# Side-chain substitutions in a nanobody against a YlbF family regulator

The starting design is a 119-residue nanobody (VHH) with no reliably predicted position on its target, a bacterial YlbF family regulator. All structures and effects described here are computed predictions, plausible but untested by experiment.

Target sequence: MNTDSVTLSPQLLAATEALAANLHQSEPFVLYRQAHDLLEADAQAQALRRQLSEAQAEVRMRQARGEVTQGDMDHLRTLHRVVQANRVILDYARTQQFAVDYLREVNREISELLGVDFASLARRPGCC

Starting nanobody: EVQLVESGGGLVQPGGSLRLSCAASGFTVDFDKDSWVRQAPGKGLEWVSYINLDGSTINYADSVKGRFTISRDNSKNTLYLQMNSLRAEDTASYYCAREPLALDWLIVWGQGTLVTVSS

Numbering runs sequentially along each chain and follows no antibody scheme. Every substitution is made in the reference, meaning the best nanobody so far.

## 1. Leu101→Asn + Leu103→Met

Two CDR3 leucines, neither with an assignable contact, become a polar amide and a flexible thioether. Compared with the reference, the variant's predicted binding is equivalent. Its placement remains uncertain, and neither substitution is kept.

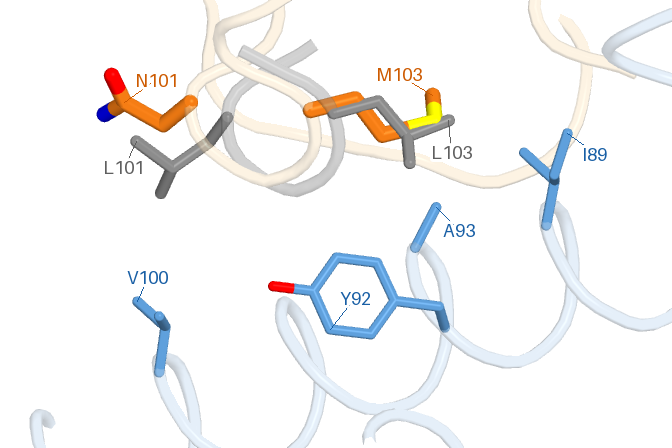
Leu101→Asn + Leu103→Met, with old side chains in gray, new ones in orange, and target Ile89, Tyr92, Ala93 and Val100 in blue. These views use one predicted model apiece and draw its polar contacts as dashes; the text goes by what most predictions agree on, which may be fewer bonds.

## 2. Asp54→Ser + Leu103→Met

Methionine at 103 is now paired with removal of a negative charge from CDR2, where Asp54 also lacks a known partner. Following these substitutions, the nanobody is expected to bind about as strongly as before. No defined interface emerges, and the reference stands.

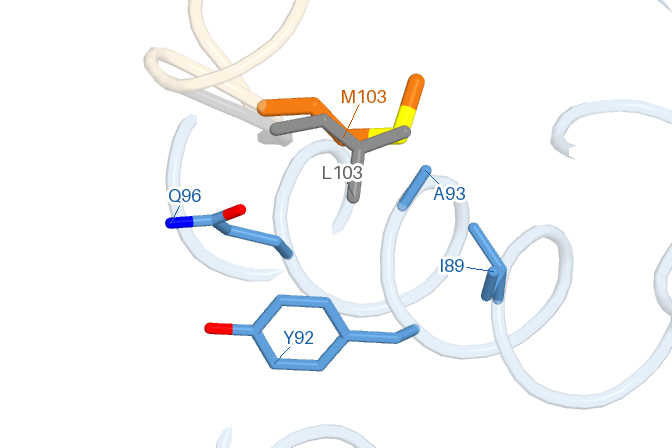
Leu103→Met, shown with target Ile89, Tyr92, Ala93 and Gln96.

## 3. Leu101→Gly + Ile107→Glu

Two hydrophobic CDR3 residues without established contacts give way to glycine and an acid. Here the pair keeps predicted binding steady. Gly101 grazes target Gln96, and the backbone of Glu107 hydrogen-bonds to target Gln56. These contacts seem too sparse to help, and the pair is dropped.

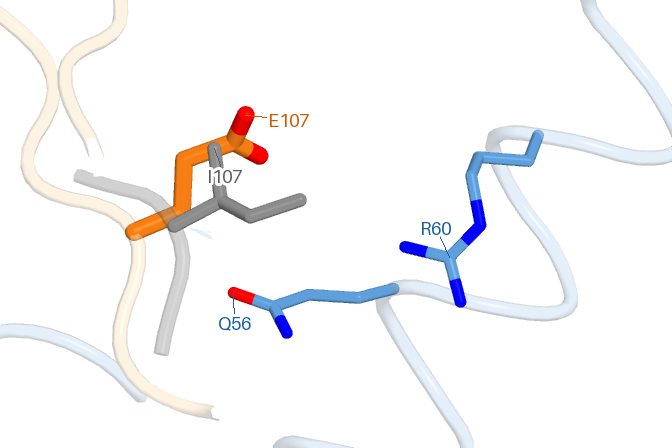
Ile107→Glu, shown with target Gln56 and Arg60.

## 4. Thr57→Val

Thr57 in CDR2, whose partners are unknown, trades its hydroxyl for a methyl group. Introducing valine into the reference leaves its modelled grip on the target essentially unchanged. The nanobody still has no settled position, and threonine stays.

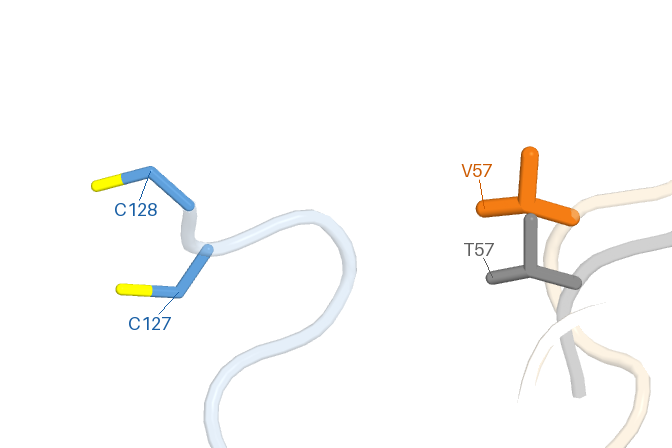
Thr57→Val, shown with target Cys127 and Cys128.

## 5. Thr57→Tyr + Trp105→Glu

CDR2 gains an aromatic ring while CDR3 exchanges one for a carboxylate, both at positions with unresolved contacts. Set against the reference, this variant is predicted to bind worse, and it is discarded. No dependable contacts explain the decline. Losing tryptophan's broad hydrophobic surface is a plausible cause, but its effect cannot be separated from that of Tyr57.

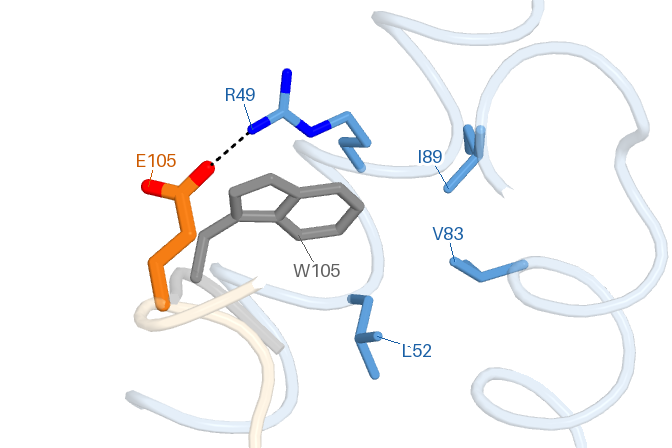
Trp105→Glu, shown with target Arg49, Leu52, Val83 and Ile89.

## 6. Asp54→Gln + Leu101→Val

This pair neutralizes an acid in CDR2 and shortens a hydrophobic side chain in CDR3, neither with a clear partner. After the change, the nanobody is predicted to bind much as before. Its orientation stays undetermined, and the reference is retained.

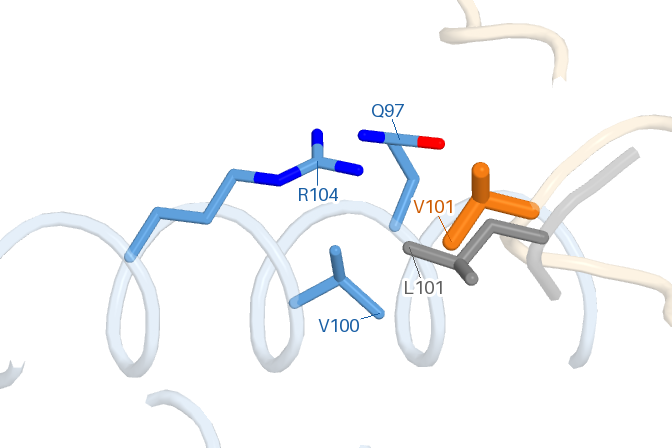
Leu101→Val, shown with target Gln97, Val100 and Arg104.

## 7. Ala102→Gly + Leu103→Phe

Of two CDR3 neighbours with no defined contacts, one loses its methyl group and the other becomes aromatic. Together they hold computed binding level. Added flexibility and a ring at 103 yield no clear binding mode, and neither is adopted.

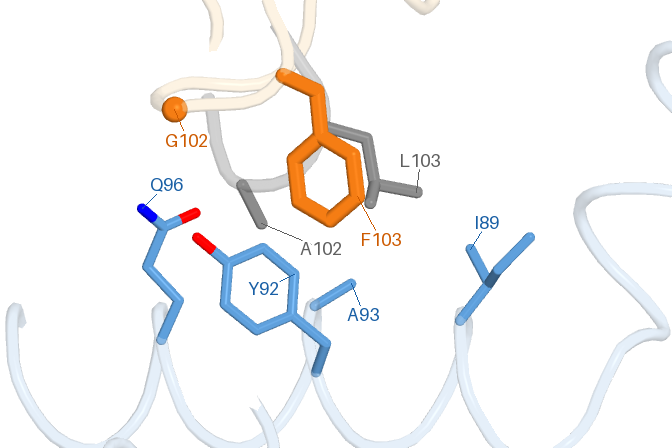
Ala102→Gly + Leu103→Phe, shown with target Ile89, Tyr92, Ala93 and Gln96.

## 8. Ile107→His

A polar imidazole replaces Ile107, a CDR3 residue with no identifiable partner. Placing histidine in the reference leaves its predicted hold about the same. There is no trustworthy interface to interpret, and isoleucine remains.

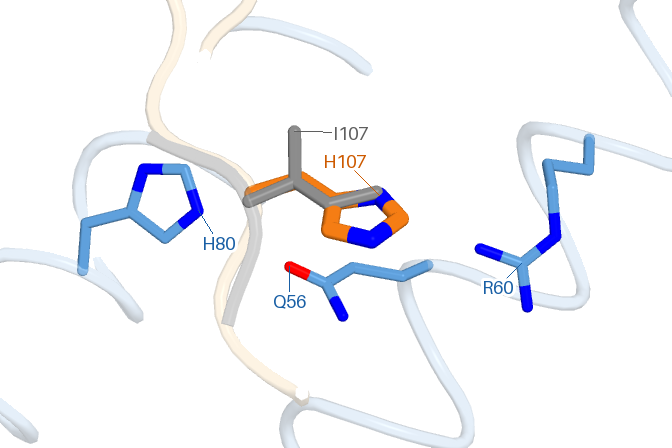
Ile107→His, shown with target Gln56, Arg60 and His80.

## 9. Val29→Asn + Thr57→Asp

An amide enters CDR1 and an acid enters CDR2, replacing residues whose contacts are uncertain. Weighed against the reference, the variant's modelled binding is comparable. The added polarity does not locate the nanobody on the target, and the pair is set aside.

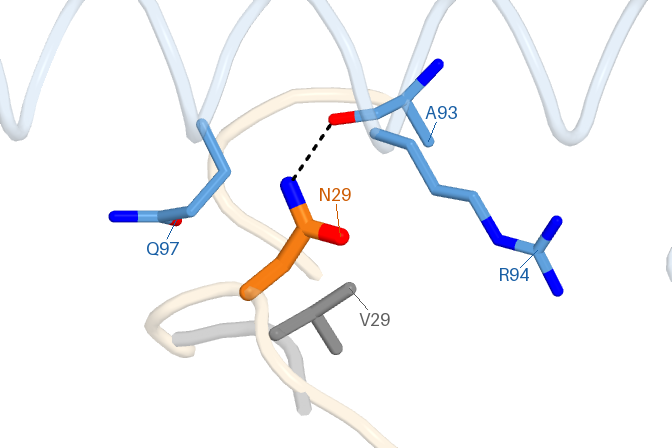
Val29→Asn, shown with target Ala93, Arg94 and Gln97.

## 10. Ser56→Arg + Leu101→Tyr

Two residues without assigned partners grow larger, adding a positive charge to CDR2 and a phenol to CDR3. With these substitutions, the nanobody is expected to bind about as well as before. Its position is still ambiguous, and the starting design remains the reference.

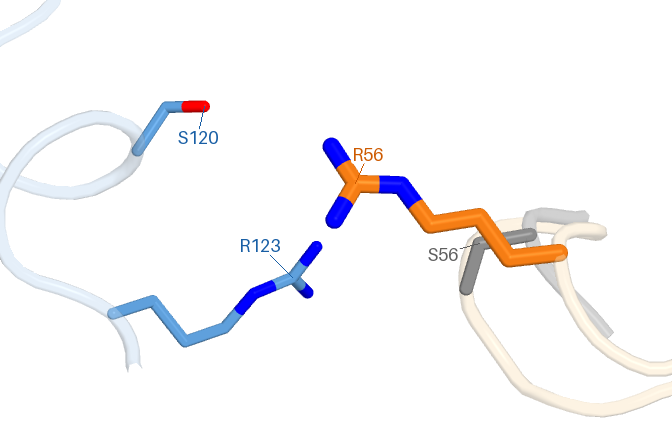
Ser56→Arg, shown with target Ser120 and Arg123.

## 11. Ala102→Tyr + Val108→Phe

Aromatic side chains replace two small CDR3 residues, neither with an established contact. Here the pair raises predicted binding, and the variant becomes the reference.

The nanobody now has a defined position against a target helix. Tyr102 lies against target Val100 and hydrogen-bonds to target Arg104, while its backbone bonds to target Gln96. Phe108 rests on target Leu90. The rings probably anchor the loop by covering separate hydrophobic spots along the helix, although their individual contributions are unknown.

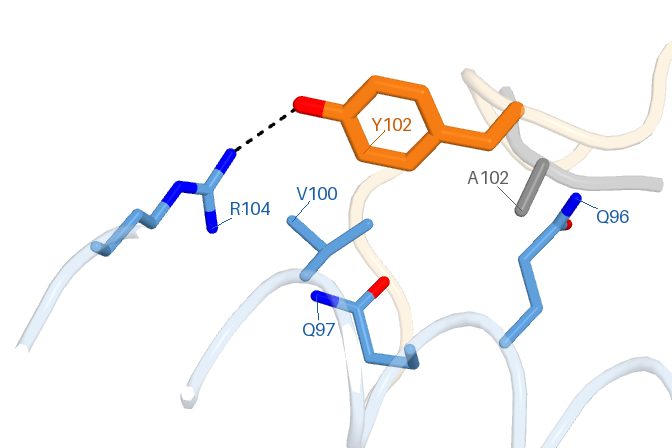
Ala102→Tyr, with the old binder laid onto the new pose, shown with target Gln96, Gln97, Val100 and Arg104.

## 12. Val29→Leu + Asp30→Arg

In CDR1, Val29 sits against target Gln97. Asp30 hydrogen-bonds to that glutamine through both backbone and side chain, and forms a salt bridge with target Arg104. Grafting leucine and arginine onto the reference improves its predicted grip, and both are carried forward.

Leu29 reaches target Ala93 and Arg94. Arg30 keeps the backbone bond and pairs with target Asp101, so the charge reversal is probably accommodated because this helix offers partners of either sign. Elsewhere, binder Leu101 gains packing and a backbone bond with target Gln97, binder Trp109 bonds to target His80, and binder Leu45 loses contact with target Asp74. The gain may come from either substitution or from this wider adjustment.

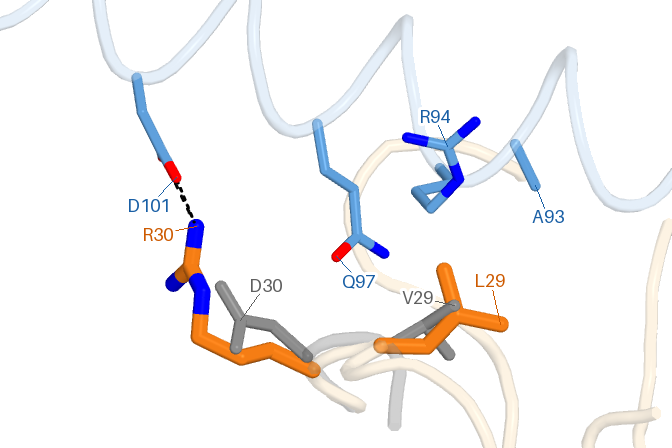
Val29→Leu + Asp30→Arg, with the old binder laid onto the new pose, shown with target Ala93, Arg94, Gln97 and Asp101.

## 13. Leu101→Gln + Tyr102→Trp

Leu101 meets target Gln97 through packing and a backbone hydrogen bond. Tyr102 lies against target Gln97 and Val100 and bonds to target Arg104. Relative to the reference, the variant's computed binding is worse, and it is not kept.

Gln101 only brushes target Arg104. Trp102 touches target Val100 and Arg104 but makes no hydrogen bond, and neither new residue engages target Gln97. Binder Arg30 also comes near the like-charged target Arg104. Loss of the tyrosine hydroxyl and of the glutamine contacts could account for the decline, but neither substitution is isolated.

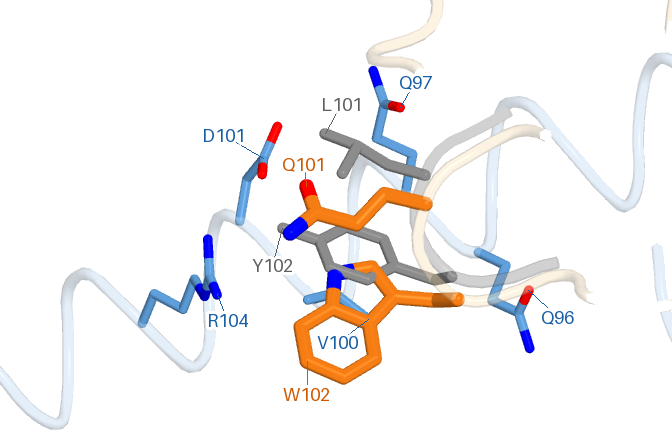
Leu101→Gln + Tyr102→Trp, shown with target Gln96, Gln97, Val100, Asp101 and Arg104.

## 14. Pro100→Tyr

Pro100 in CDR3 makes only glancing contact with target Gln97. Following its replacement by tyrosine, the nanobody is predicted to bind far more strongly and becomes the reference.

Tyr100 packs against target Ala93 and Gln97, hydrogen-bonds to their backbone, and also bonds to target Gln96. Alanine's small side chain likely leaves room on the helix surface that a ring can fill and proline could not. Removing proline may also relax the loop.

The surroundings adjust as well. Target Gln97 gains a bond from the backbone of binder Thr28 and packing from binder Arg30, but loses binder Leu101, while binder Leu103 leaves target Ala93. This single substitution gives its large gain even though binder Arg30 moves close to target Arg104.

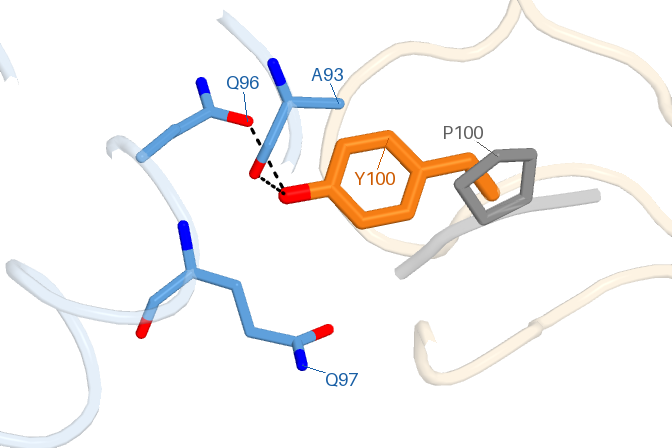
Pro100→Tyr, shown with target Ala93, Gln96 and Gln97.

## 15. Leu29→Phe + Tyr100→Phe

Leu29 contacts target Ala93 and Arg94, while Tyr100 combines ring packing with hydrogen bonds to target Ala93, Gln96 and Gln97. Here the two phenylalanines keep predicted binding steady, and the reference is unchanged.

Phe100 retains the packing but loses the hydrogen bonds. Phe29 adds contact with target Leu90, and binder Phe27 and Leu103 pick up target Gln97 and Ala93, respectively. Either the ring supplies most of the benefit at position 100, or the extra packing offsets the missing hydroxyl.

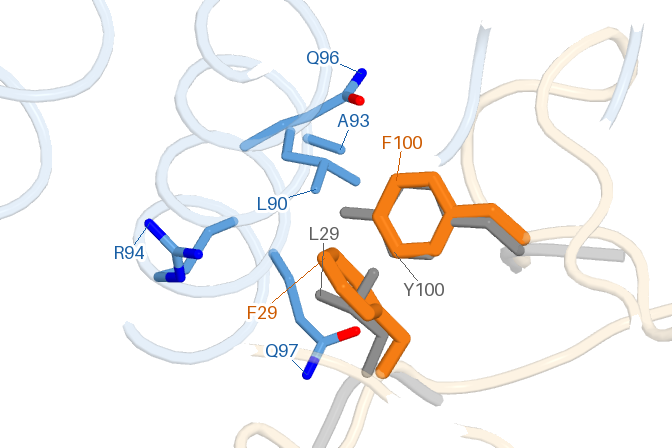
Leu29→Phe + Tyr100→Phe, shown with target Leu90, Ala93, Arg94, Gln96 and Gln97.

## 16. Leu29→Tyr + Ile107→Val

Leu29 rests on target Ala93 and Arg94, and Ile107 on target His80. Building tyrosine and valine into the reference tightens its modelled grip, and both are carried forward.

Tyr29 lies along target Arg94 and hydrogen-bonds to it, while Val107 preserves the histidine contact. Binder Gln3 gains bonds to the backbone and side chain of target Gln84, binder Phe27 meets target Gln97, and binder Gly44 loses its backbone bond to target Gln70. Tyrosine plausibly suits the target arginine by offering both a flat surface and a hydrogen-bond acceptor, though the smaller valine may also help the nanobody settle.

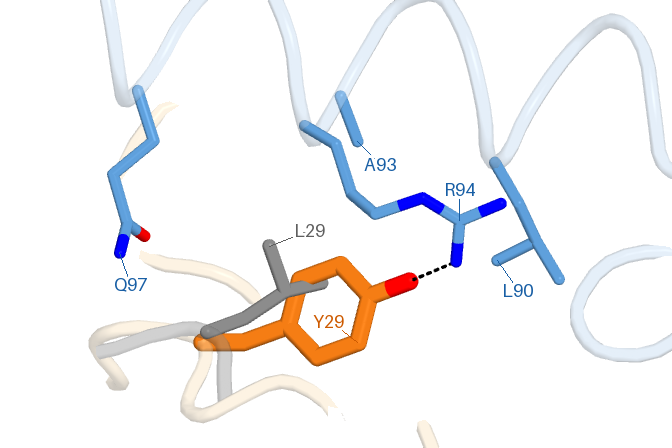
Leu29→Tyr, shown with target Leu90, Ala93, Arg94 and Gln97.

## 17. Arg30→Ser + Leu103→Val

Arg30 engages target Gln97 through packing and a backbone bond, pairs with target Asp101, and lies near target Arg104. Leu103 touches target Tyr92. Assessed against the reference, the variant's predicted binding is worse, and it is discarded.

Ser30 bonds to target Gln97 through backbone and side chain but gives up the packing and salt bridge. Val103 still touches target Tyr92. Binder Gln3 and Thr28 lose their hydrogen bonds, while binder Tyr29, Gly44 and Tyr100 gain contacts. The lost interactions probably outweigh these gains and any relief of charge repulsion, although shortening residue 103 may contribute.

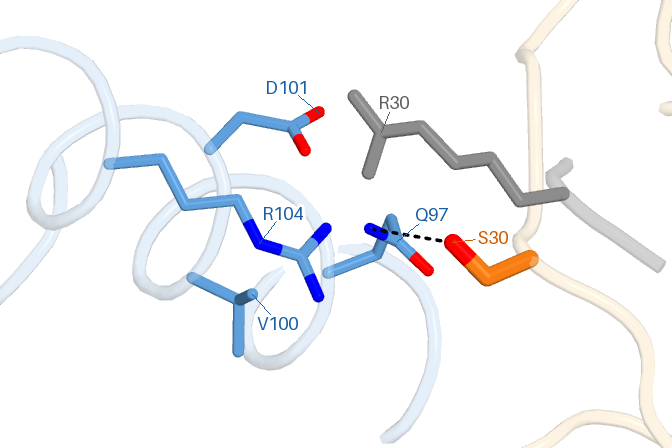
Arg30→Ser, shown with target Gln97, Val100, Asp101 and Arg104.

## The final design and what the target favors

The best design is that of trial 16, which has a confidently modelled interface and is predicted to bind far better than the start. It carries Val29→Tyr + Asp30→Arg + Pro100→Tyr + Ala102→Tyr + Ile107→Val + Val108→Phe.

Final nanobody: EVQLVESGGGLVQPGGSLRLSCAASGFTYRFDKDSWVRQAPGKGLEWVSYINLDGSTINYADSVKGRFTISRDNSKNTLYLQMNSLRAEDTASYYCAREYLYLDWLVFWGQGTLVTVSS

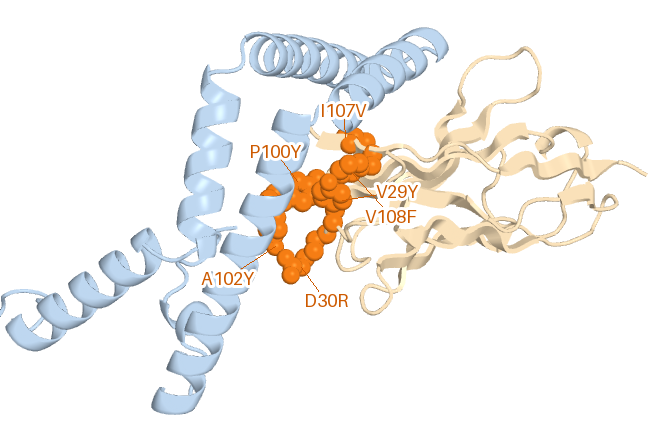
The whole final complex, with the target in pale blue, the binder in pale orange, and side chains that differ from the start as orange spheres.

The predictions favor aromatic CDR3 side chains along the target helix from Leu90 to Arg104. The clearest case is binder position 100, where tyrosine covers target Ala93 and Gln97 and phenylalanine may also serve. Tyrosine at binder 102 suits target Val100 and Arg104, and phenylalanine at binder 108 suits target Leu90, though their benefit is seen only as a pair. In CDR1, the predictions favor tyrosine at 29 against target Arg94 and arginine at 30 opposite target Asp101, again on the evidence of paired substitutions.

Residues inherited from the start complete the modelled interface. Binder Trp105 and Leu106 cover target Val83 and Ile89, and binder Leu103 meets target Tyr92, suggesting that these positions should stay hydrophobic. Framework Val37, Leu45 and Trp109 lie along the target stretch from Met73 to His80, where binder Val107 also rests.

The predictions disfavor the pairs that put an acid at binder 105, replace Leu101 and Tyr102 with glutamine and tryptophan, or shorten Arg30 and Leu103. No variant involving CDR2 brings a predicted gain, and neither do those with a ring at binder 101 or 103 in the starting design. Added bulk appears to help where it fits the helix surface, preferably with a polar group that can reach a neighbouring glutamine or charged residue.